User: What surface does this nanobody cover on its target, an N-acetyltransferase domain-containing protein from Alphaproteobacteria?

Target: MLSLLFPTMVEINGLFGDVPHEGHLAGVEKVFSDVEMMKTLGGPRPPQAAKAFIGRERVHWREHSFGIWFFRDMDTGSFAGWGGIRRTELDGEEVVELLYSLTPEHWGRGCATEIGKLATQLGFENLGLTEIVGFVLPENTRSEGVMLRCGFHFDKGIERAGLAHGLYRLNRAPRT

Starting nanobody: EVQLVESGGGLVQAGGSLRLSCVASGIIISERIIAWYRQPPGNERDWVATIYPRLIVYADSVKGRFTVSRDNAKNTLYLQMNSLEPEDTATYYCWDIVLEIWGQGTLVTVSS

Here is the predicted structure of the unmutated complex.
């Protein structure tokens, strides 16, 4: 999964991010079992879901040479969550989405916003994307704030995976 | 061609120590994310440690007993294993996470 256009390793605001691997498994399992963390992600999940998630995101990196990073705190080594861009489907069409989920000790520091800005910038400049989308549960005001600070605009309400979401869009700036 | 070659395995008594080496060619090891893995006889491969350019993270089962270090001049990664237990018996591998390249492995046997 070598990528010349999208970094497999990043340092952002005291976090170190890399491609998904088994070293992230324990951290993801802890997040998926945490009721508070999972409130905005559809509820707690069994340990098997963590391995499946890491596996799917590794396949994405292998097949597309970009994806989401999994983060650790550079001072403590503690698992800090994940974030980046990946392919998905919207209304039968392929789109690229920004997603992120950080552990609570990393909130309020601008980390998710910096991850989102870097990932979207690389998507536009290096991958040639013209649009990136985001999906946010209506009650998730923290995630909405990140979308807006990254320059996304609200488009409309949609149903996704059986739940109401806000659809956010970010378009590449015109060249002039 | 990229290669990773592990060495330093052998037979050691419980409580003993060994140092494993992972020599890289075709890459600059200080710029890579490398992991140590181990495979106990008859079992699945287990993650041991991940080595980033400026951060090292250990599995809970080896924290305080195993230490990773680098010799950039020799393009070599080390795994110092102290206070070895019979449960540490395994073939040890280094692995480039991005290139998905494994070494051949080196066997460590810890006798009681």
């Amino acid at each position: 999964m070598l990528s010349l256009l999208f970094p497999t390793m990043v340092e952002i605001n005291g976090l170190f991010g890399d491609v998904p691997h088994e070293g992230h498994l324990a951290g993801v399992e802890k997040v998926f079992s945490d009721v508070e963390m999972m409130k905005t992600l559809g509820g707690p999940r069994p340990p098997q879901a963590a391995k499946a998630f890491i596996g799917r995101e590794r396949v994405h990196w292998r097949e597309h040479s970009f994806g989401i990073w999994f983060f650790r705190d550079m001072d403590t080594g503690s698992f800090a969550g994940w974030g980046g861009i990946r392919r998905t489907e919207l209304d039968g069409e392929e789109v690229v989405e920004l997603l992120y989920s950080l552990t609570p000790e990393h909130w309020g520091r601008g980390c998710a916003t910096e991850i989102g800005k870097l990932a979207t910038q690389l998507g536009f400049e290096n991958l040639g994307l013209t649009e990136i989308v985001g999906f946010v549960l209506p009650e998730n005001t923290r995630s909405e704030g990140v979308m807006l600070r990254c320059g996304f605009h609200f488009d409309k309400g949609i149903e996704r995976a059986g739940l109401a979401h806000g659809l956010y869009r970010l378009n590449r700036a015109p060249r002039t | 061609e990229v290669q990773l070659v592990e060495s330093g395995g052998g037979l050691v008594q419980a409580g003993g120590s060994l140092r494993l080496s992972c020599v890289a060619s075709g890459i600059i090891i200080s710029e890579r994310i490398i992991a140590w893995y181990r495979q106990p006889p008859g079992n699945e491969r287990d993650w041991v440690a991940t080595i980033y350019p400026r951060l090292i993270v250990y599995a809970d089962s080896v924290k305080g007993r195993f230490t990773v270090s680098r010799d950039n001049a020799k393009n070599t990664l080390y795994l110092q294993m102290n206070s070895l237990e019979p449960e540490d018996t395994a073939t040890y591998y280094c692995w480039d996470i991005v290139l998905e390249i494994w070494g051949q492995g080196t066997l460590v046997t810890v006798s009681s």

Advisor: It covers strands bearing the target's Met9, Glu11, Phe16, Asp18 and Arg72, loop residues including Leu2, Thr8 and His21, and helices bearing Glu22, Gly23, Arg58 and Arg62. The binder's CDR2 lies mainly over the strands, CDR3 reaches the loops and the helical arginines, and framework residues Tyr37 and Trp47 meet the target's Glu22. Numbering runs sequentially along each chain, without an antibody scheme. All structures and binding effects here are computed predictions, with no experimental measurement behind them.

User: What does the substitution Leu55→Tyr do in the binder's CDR2?

Advisor: Leu55→Tyr is predicted to weaken binding greatly. Leucine rests against the target's Arg72 and Gly77, whereas the tyrosine variant cannot be placed reliably on the target. The aromatic ring may fit poorly there. The parent sequence, meaning the best design so far, stays unchanged.

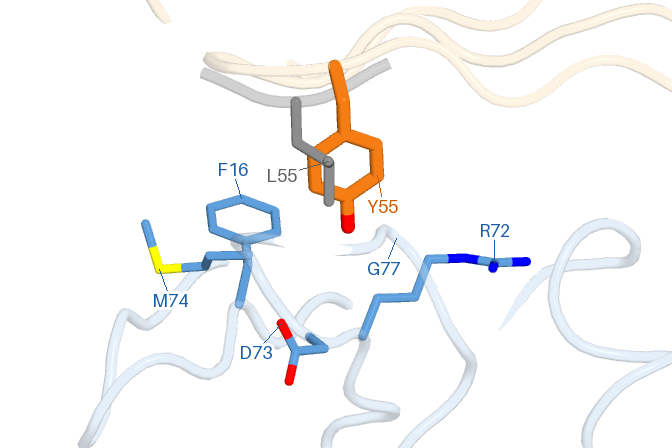
Leu55→Tyr is shown with target Phe16, Arg72, Met74 and Gly77, the old side chain in gray, the new in orange and target residues in blue. Here and below, any dashes link polar atoms that lie close in one sampled model; only those that persist from model to model count as bonds in the text.

User: What about Tyr52→Val/Leu55→His?

Advisor: This pair is strongly disfavored by the calculation. In the parent sequence, CDR2's Tyr52 lies against the target's Phe16 and Asp18 and hydrogen-bonds to Asp18. Valine has neither the ring nor the hydroxyl for that, but the variant has no dependable binding arrangement, and either substitution could be responsible.

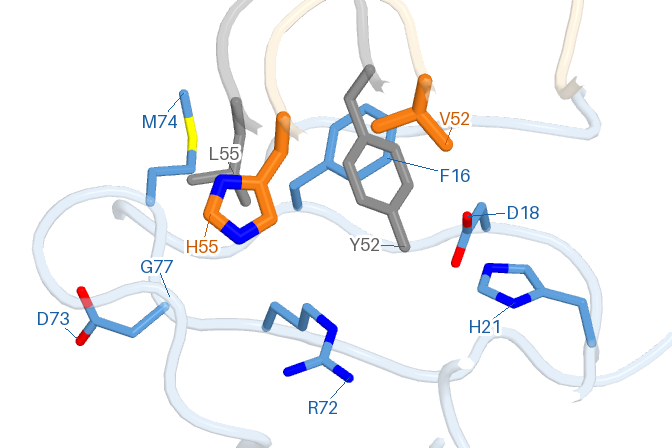
Tyr52→Val/Leu55→His is shown with target Phe16, Asp18, Arg72 and Gly77.

User: How does Glu31→Asn/Trp95→Tyr compare?

Advisor: It is expected to leave binding about the same, and is not carried forward. Position 31 in CDR1 only grazes the target's Met9 with either residue. In CDR3, tyrosine gives up most of tryptophan's contact with target Arg58, while binder Glu100 settles against that arginine, possibly compensating.

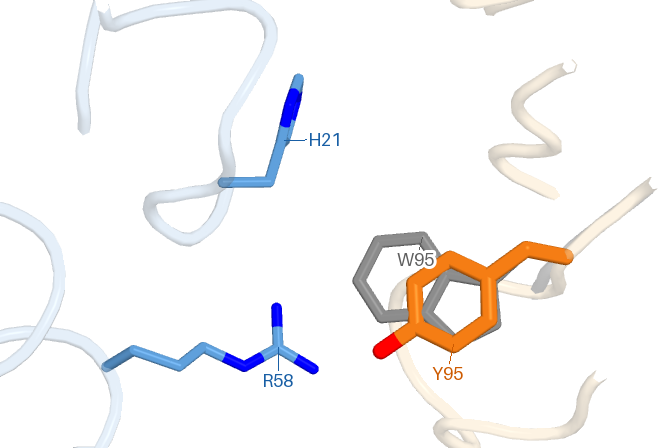
Trp95→Tyr is shown with target His21 and Arg58.

User: And Tyr52→Lys alone?

Advisor: Tyr52→Lys is expected to hurt badly. A positive charge might seem suited to the target's Asp18, yet no trustworthy complex emerges. A flexible lysine probably cannot replace the flat ring against target Phe16.

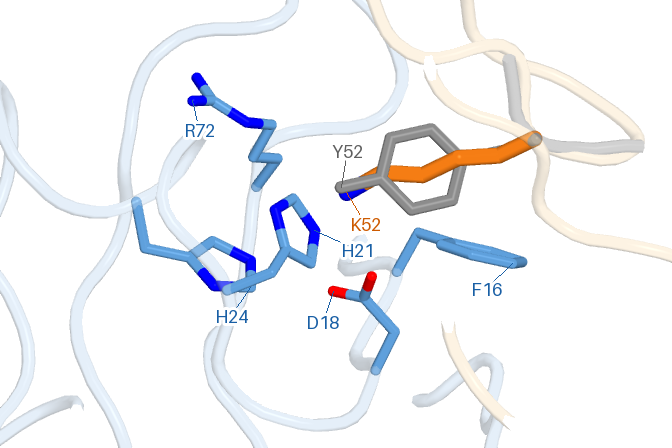
Tyr52→Lys is overlaid on the parent's pose, with target Phe16, Asp18 and His21.

User: What happens with Tyr52→Gly?

Advisor: The glycine variant is expected to be a much weaker binder. Its position on the target is uncertain, and it lacks the side chain that meets target Phe16 and Asp18. Together with the lysine trial, this suggests that tyrosine supplies real support through its shape, its hydrogen bond or both.

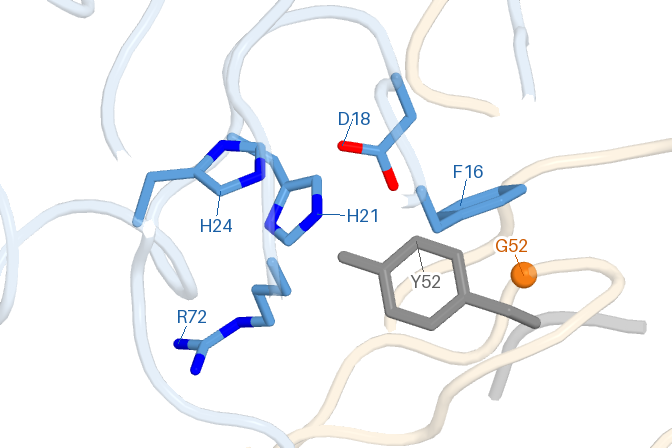
Tyr52→Gly is shown with target Phe16, Asp18, His21 and His24.

User: How does the neighboring Pro53→Leu fare?

Advisor: The calculation heavily disfavors Pro53→Leu. Proline sits against the target's Met9, and although leucine is also hydrophobic, the variant finds no convincing placement. Proline restricts the backbone, so it may hold CDR2 in the shape its neighbors need.

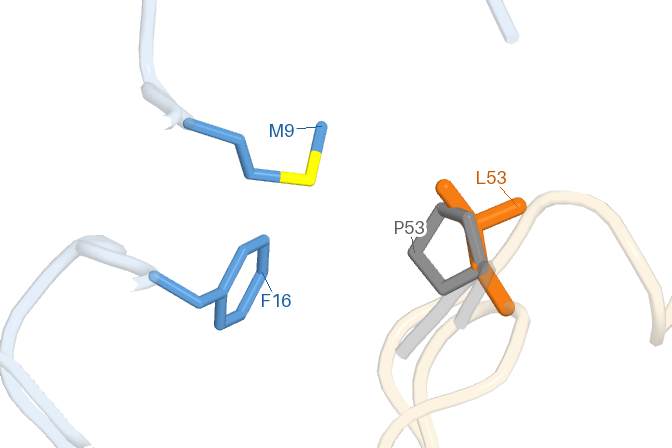
Pro53→Leu is shown with target Met9 and Phe16.

User: What does Tyr52→Asp/Leu55→Val give?

Advisor: Together they are predicted to weaken binding sharply. The new contacts are too uncertain to read. Aspartate would bring a negative charge toward the target's Asp18, and valine would shorten the reach toward its Arg72 and Gly77, but this trial cannot separate those effects.

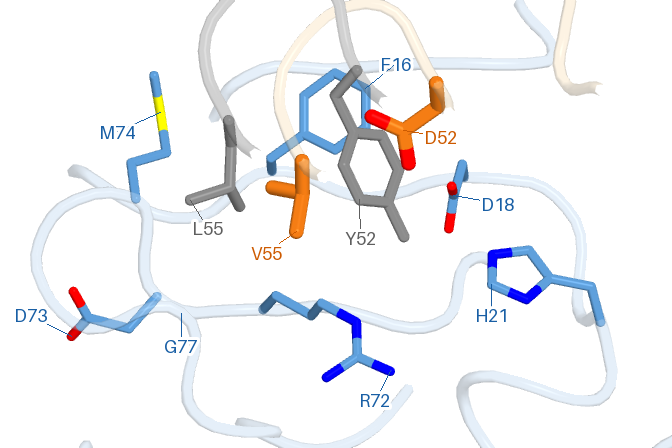
Tyr52→Asp/Leu55→Val is shown with target Phe16, Asp18, Arg72 and Gly77.

User: What about Thr50→Lys, at the start of CDR2?

Advisor: Thr50→Lys is expected to hurt a great deal. Threonine nestles against the target's His21, while with lysine the complex is poorly defined. A long side chain may simply lack room here.

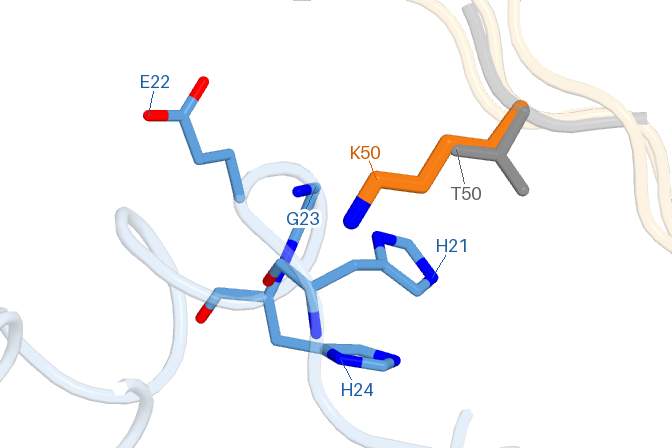
Thr50→Lys is overlaid on the parent's pose, with target His21, Glu22, Gly23 and His24.

User: In CDR3, what does Ile97→Lys do?

Advisor: This variant is expected to be a far weaker binder. Isoleucine also contacts the target's His21, and no reliable arrangement remains with lysine. Trading a compact, branched hydrocarbon for a long, charged chain plausibly spoils that fit.

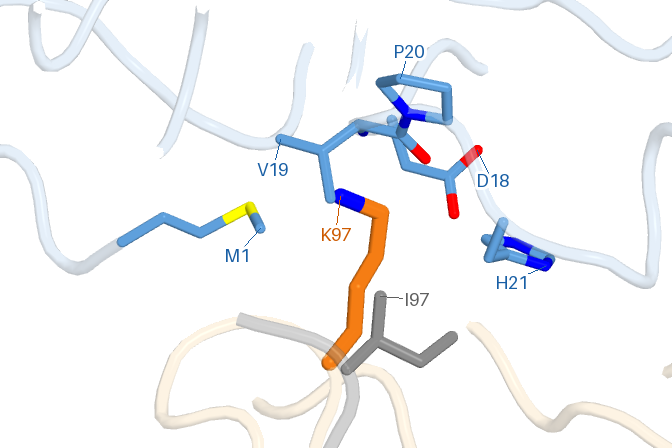
Ile97→Lys is overlaid on the parent's pose, with target Asp18, Val19, Pro20 and His21.

User: And Ile56→Thr/Ile97→Val?

Advisor: The pair is predicted to strengthen binding, and both substitutions enter the parent sequence. Position 56 in CDR2 has no consistent target contact before or after. Val97 keeps the contact with target His21 and adds a backbone hydrogen bond to target Arg58. Elsewhere in the binder, Thr50 gains a hydrogen bond to that histidine, Trp95 comes against it too, and Glu100 leans on Arg58. The smaller valine may let CDR3 seat more closely, though neither substitution is tested alone.

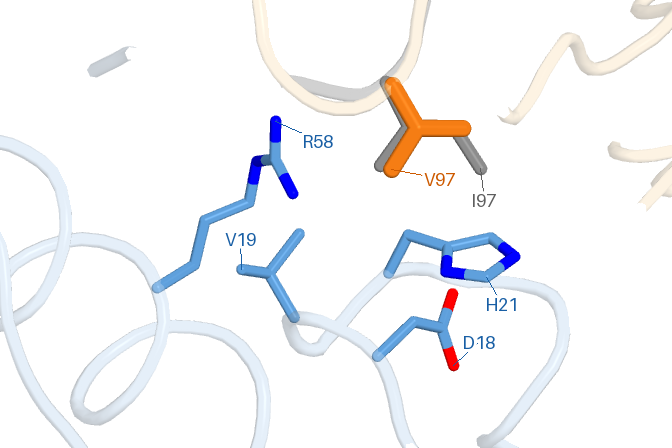
Ile97→Val is shown with target Asp18, Val19, His21 and Arg58.

User: What does Ile33→Gly do in CDR1?

Advisor: Ile33→Gly is expected to help, and joins the parent sequence. Isoleucine contacts the target's Met9 and Asp18, whereas glycine only brushes Met9. However, binder Tyr52 gains a hydrogen bond to target His21, and binder Arg54 now lies against target Glu11 and Met74. Binder Thr50 loses its hydrogen bond to His21, and Trp95 its contact with target Arg58. Removing bulk may allow CDR2 to settle better, outweighing those losses.

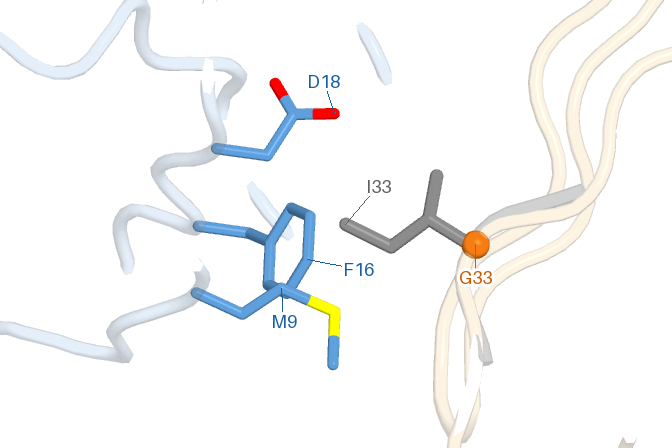
Ile33→Gly is shown with target Met9, Phe16 and Asp18.

User: How does Pro53→Ile/Val98→Ile fare?

Advisor: It is strongly disfavored against the new parent sequence. Ile53 hardly reaches the target's Met9. In CDR3, Val98 contacts target Leu2 and Thr8 and makes a backbone hydrogen bond to Arg58; Ile98 keeps Thr8 and gains Val19, but loses Leu2 and that bond. Binder Trp95 regains its Arg58 contact, apparently not enough to compensate. Either substitution could drive the decline.

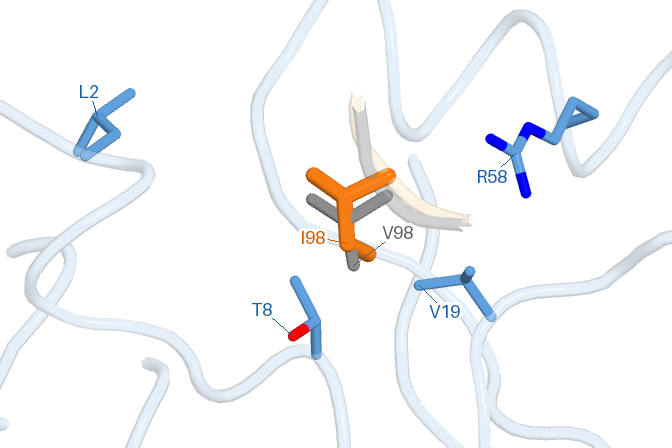
Val98→Ile is shown with target Leu2, Thr8, Val19 and Arg58.

User: What about Val97→Met/Val98→Glu?

Advisor: These are predicted to weaken binding substantially. Met97 retains valine's contacts and adds the target's Asp18 and Val19, but Glu98 keeps only Thr8. In CDR2, Arg54 loses its packing against target Glu11 and Met74, and Leu55 against target Arg72. The longer side chains may shift the whole binder, so extra contact at one position can be misleading.

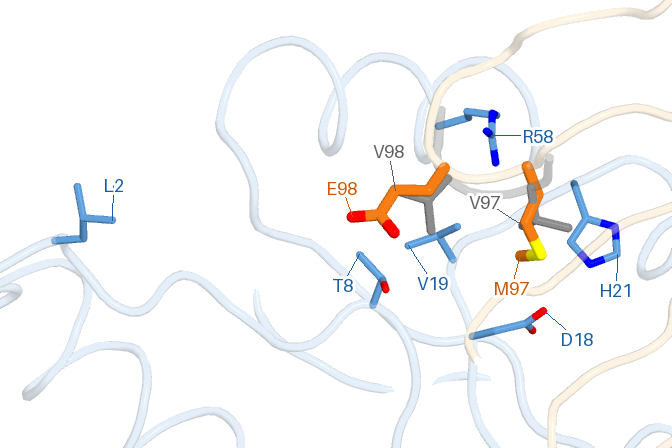
Val97→Met/Val98→Glu is shown with target Leu2, Thr8, Asp18, Val19, His21 and Arg58.

User: And Pro53→Val/Val98→Pro?

Advisor: That combination is expected to be a much weaker binder. The parent's contacts with target Met9, Leu2, Thr8 and Arg58 give way to an uncertain placement. Removing proline from one loop and adding it to another could distort either backbone.

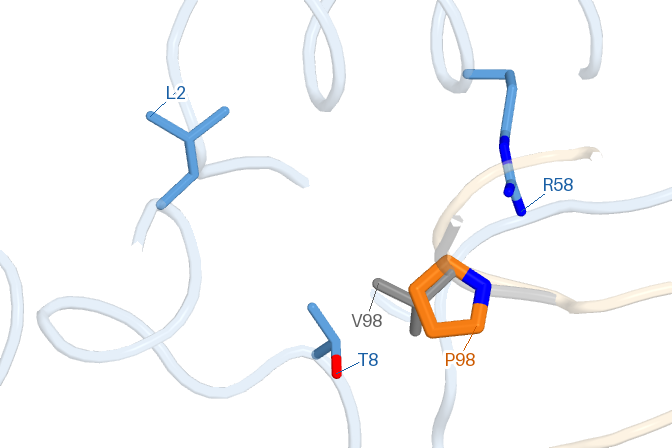
Val98→Pro is shown with target Leu2, Thr8 and Arg58.

User: What does Thr50→Leu do?

Advisor: Thr50→Leu is expected to hurt severely. Threonine now only skims the target's His21, and leucine makes fuller contact. But the binder's Tyr37 and Trp47 lose target Glu22, and a salt bridge between framework Glu44 and target Lys51 disappears. As with lysine, the larger residue may lack room, here levering the framework away.

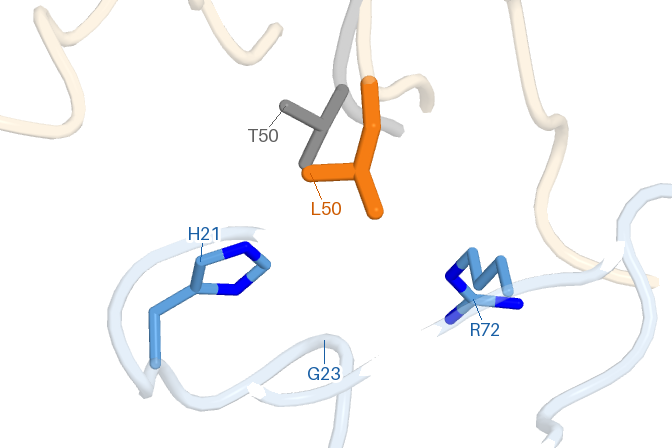
Thr50→Leu is shown with target His21, Gly23 and Arg72.

User: Which design is best overall?

Advisor: The one carrying Ile33→Gly/Ile56→Thr/Ile97→Val, which is expected to be a much stronger binder than the start and has a confidently predicted interface.

Final nanobody: EVQLVESGGGLVQAGGSLRLSCVASGIIISERGIAWYRQPPGNERDWVATIYPRLTVYADSVKGRFTVSRDNAKNTLYLQMNSLEPEDTATYYCWDVVLEIWGQGTLVTVSS

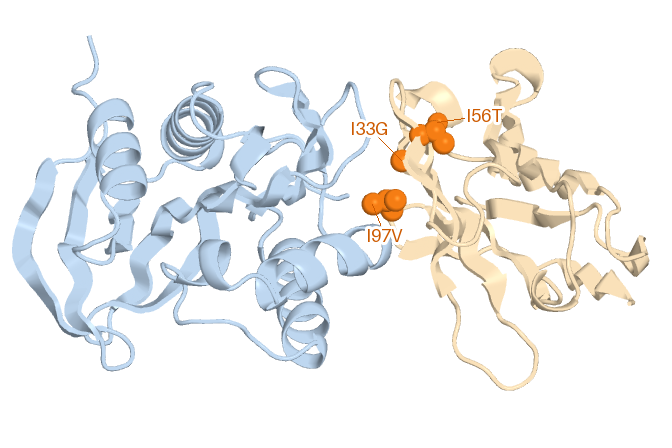
The whole final complex is shown with the target pale blue, the binder pale orange and the side chains that differ from the start as orange spheres.

User: What does this target want from a binder?

Advisor: In CDR2, the predictions favor tyrosine at 52, lying against target Phe16 and hydrogen-bonding to Asp18 and His21, proline at 53 against target Met9, and leucine at 55 against target Phe16 and Arg72. In CDR3 they favor compact hydrophobic residues: Val97 by target His21 and Val98 by target Leu2 and Thr8, both with backbone hydrogen bonds to Arg58. The evidence for these valines comes only from paired substitutions.

The modelled interface also pairs binder Arg54 with target Glu11, binder Glu44 with target Lys51, and binder Glu100 with target Arg58 and Arg62, while the framework aromatics cover target Glu22. No trial varies those positions.

The predictions favor keeping position 33 tiny and position 50 small. They disfavor stripping the ring from 52, replacing the proline at 53, putting an aromatic at 55, and placing long side chains at 50 or 97.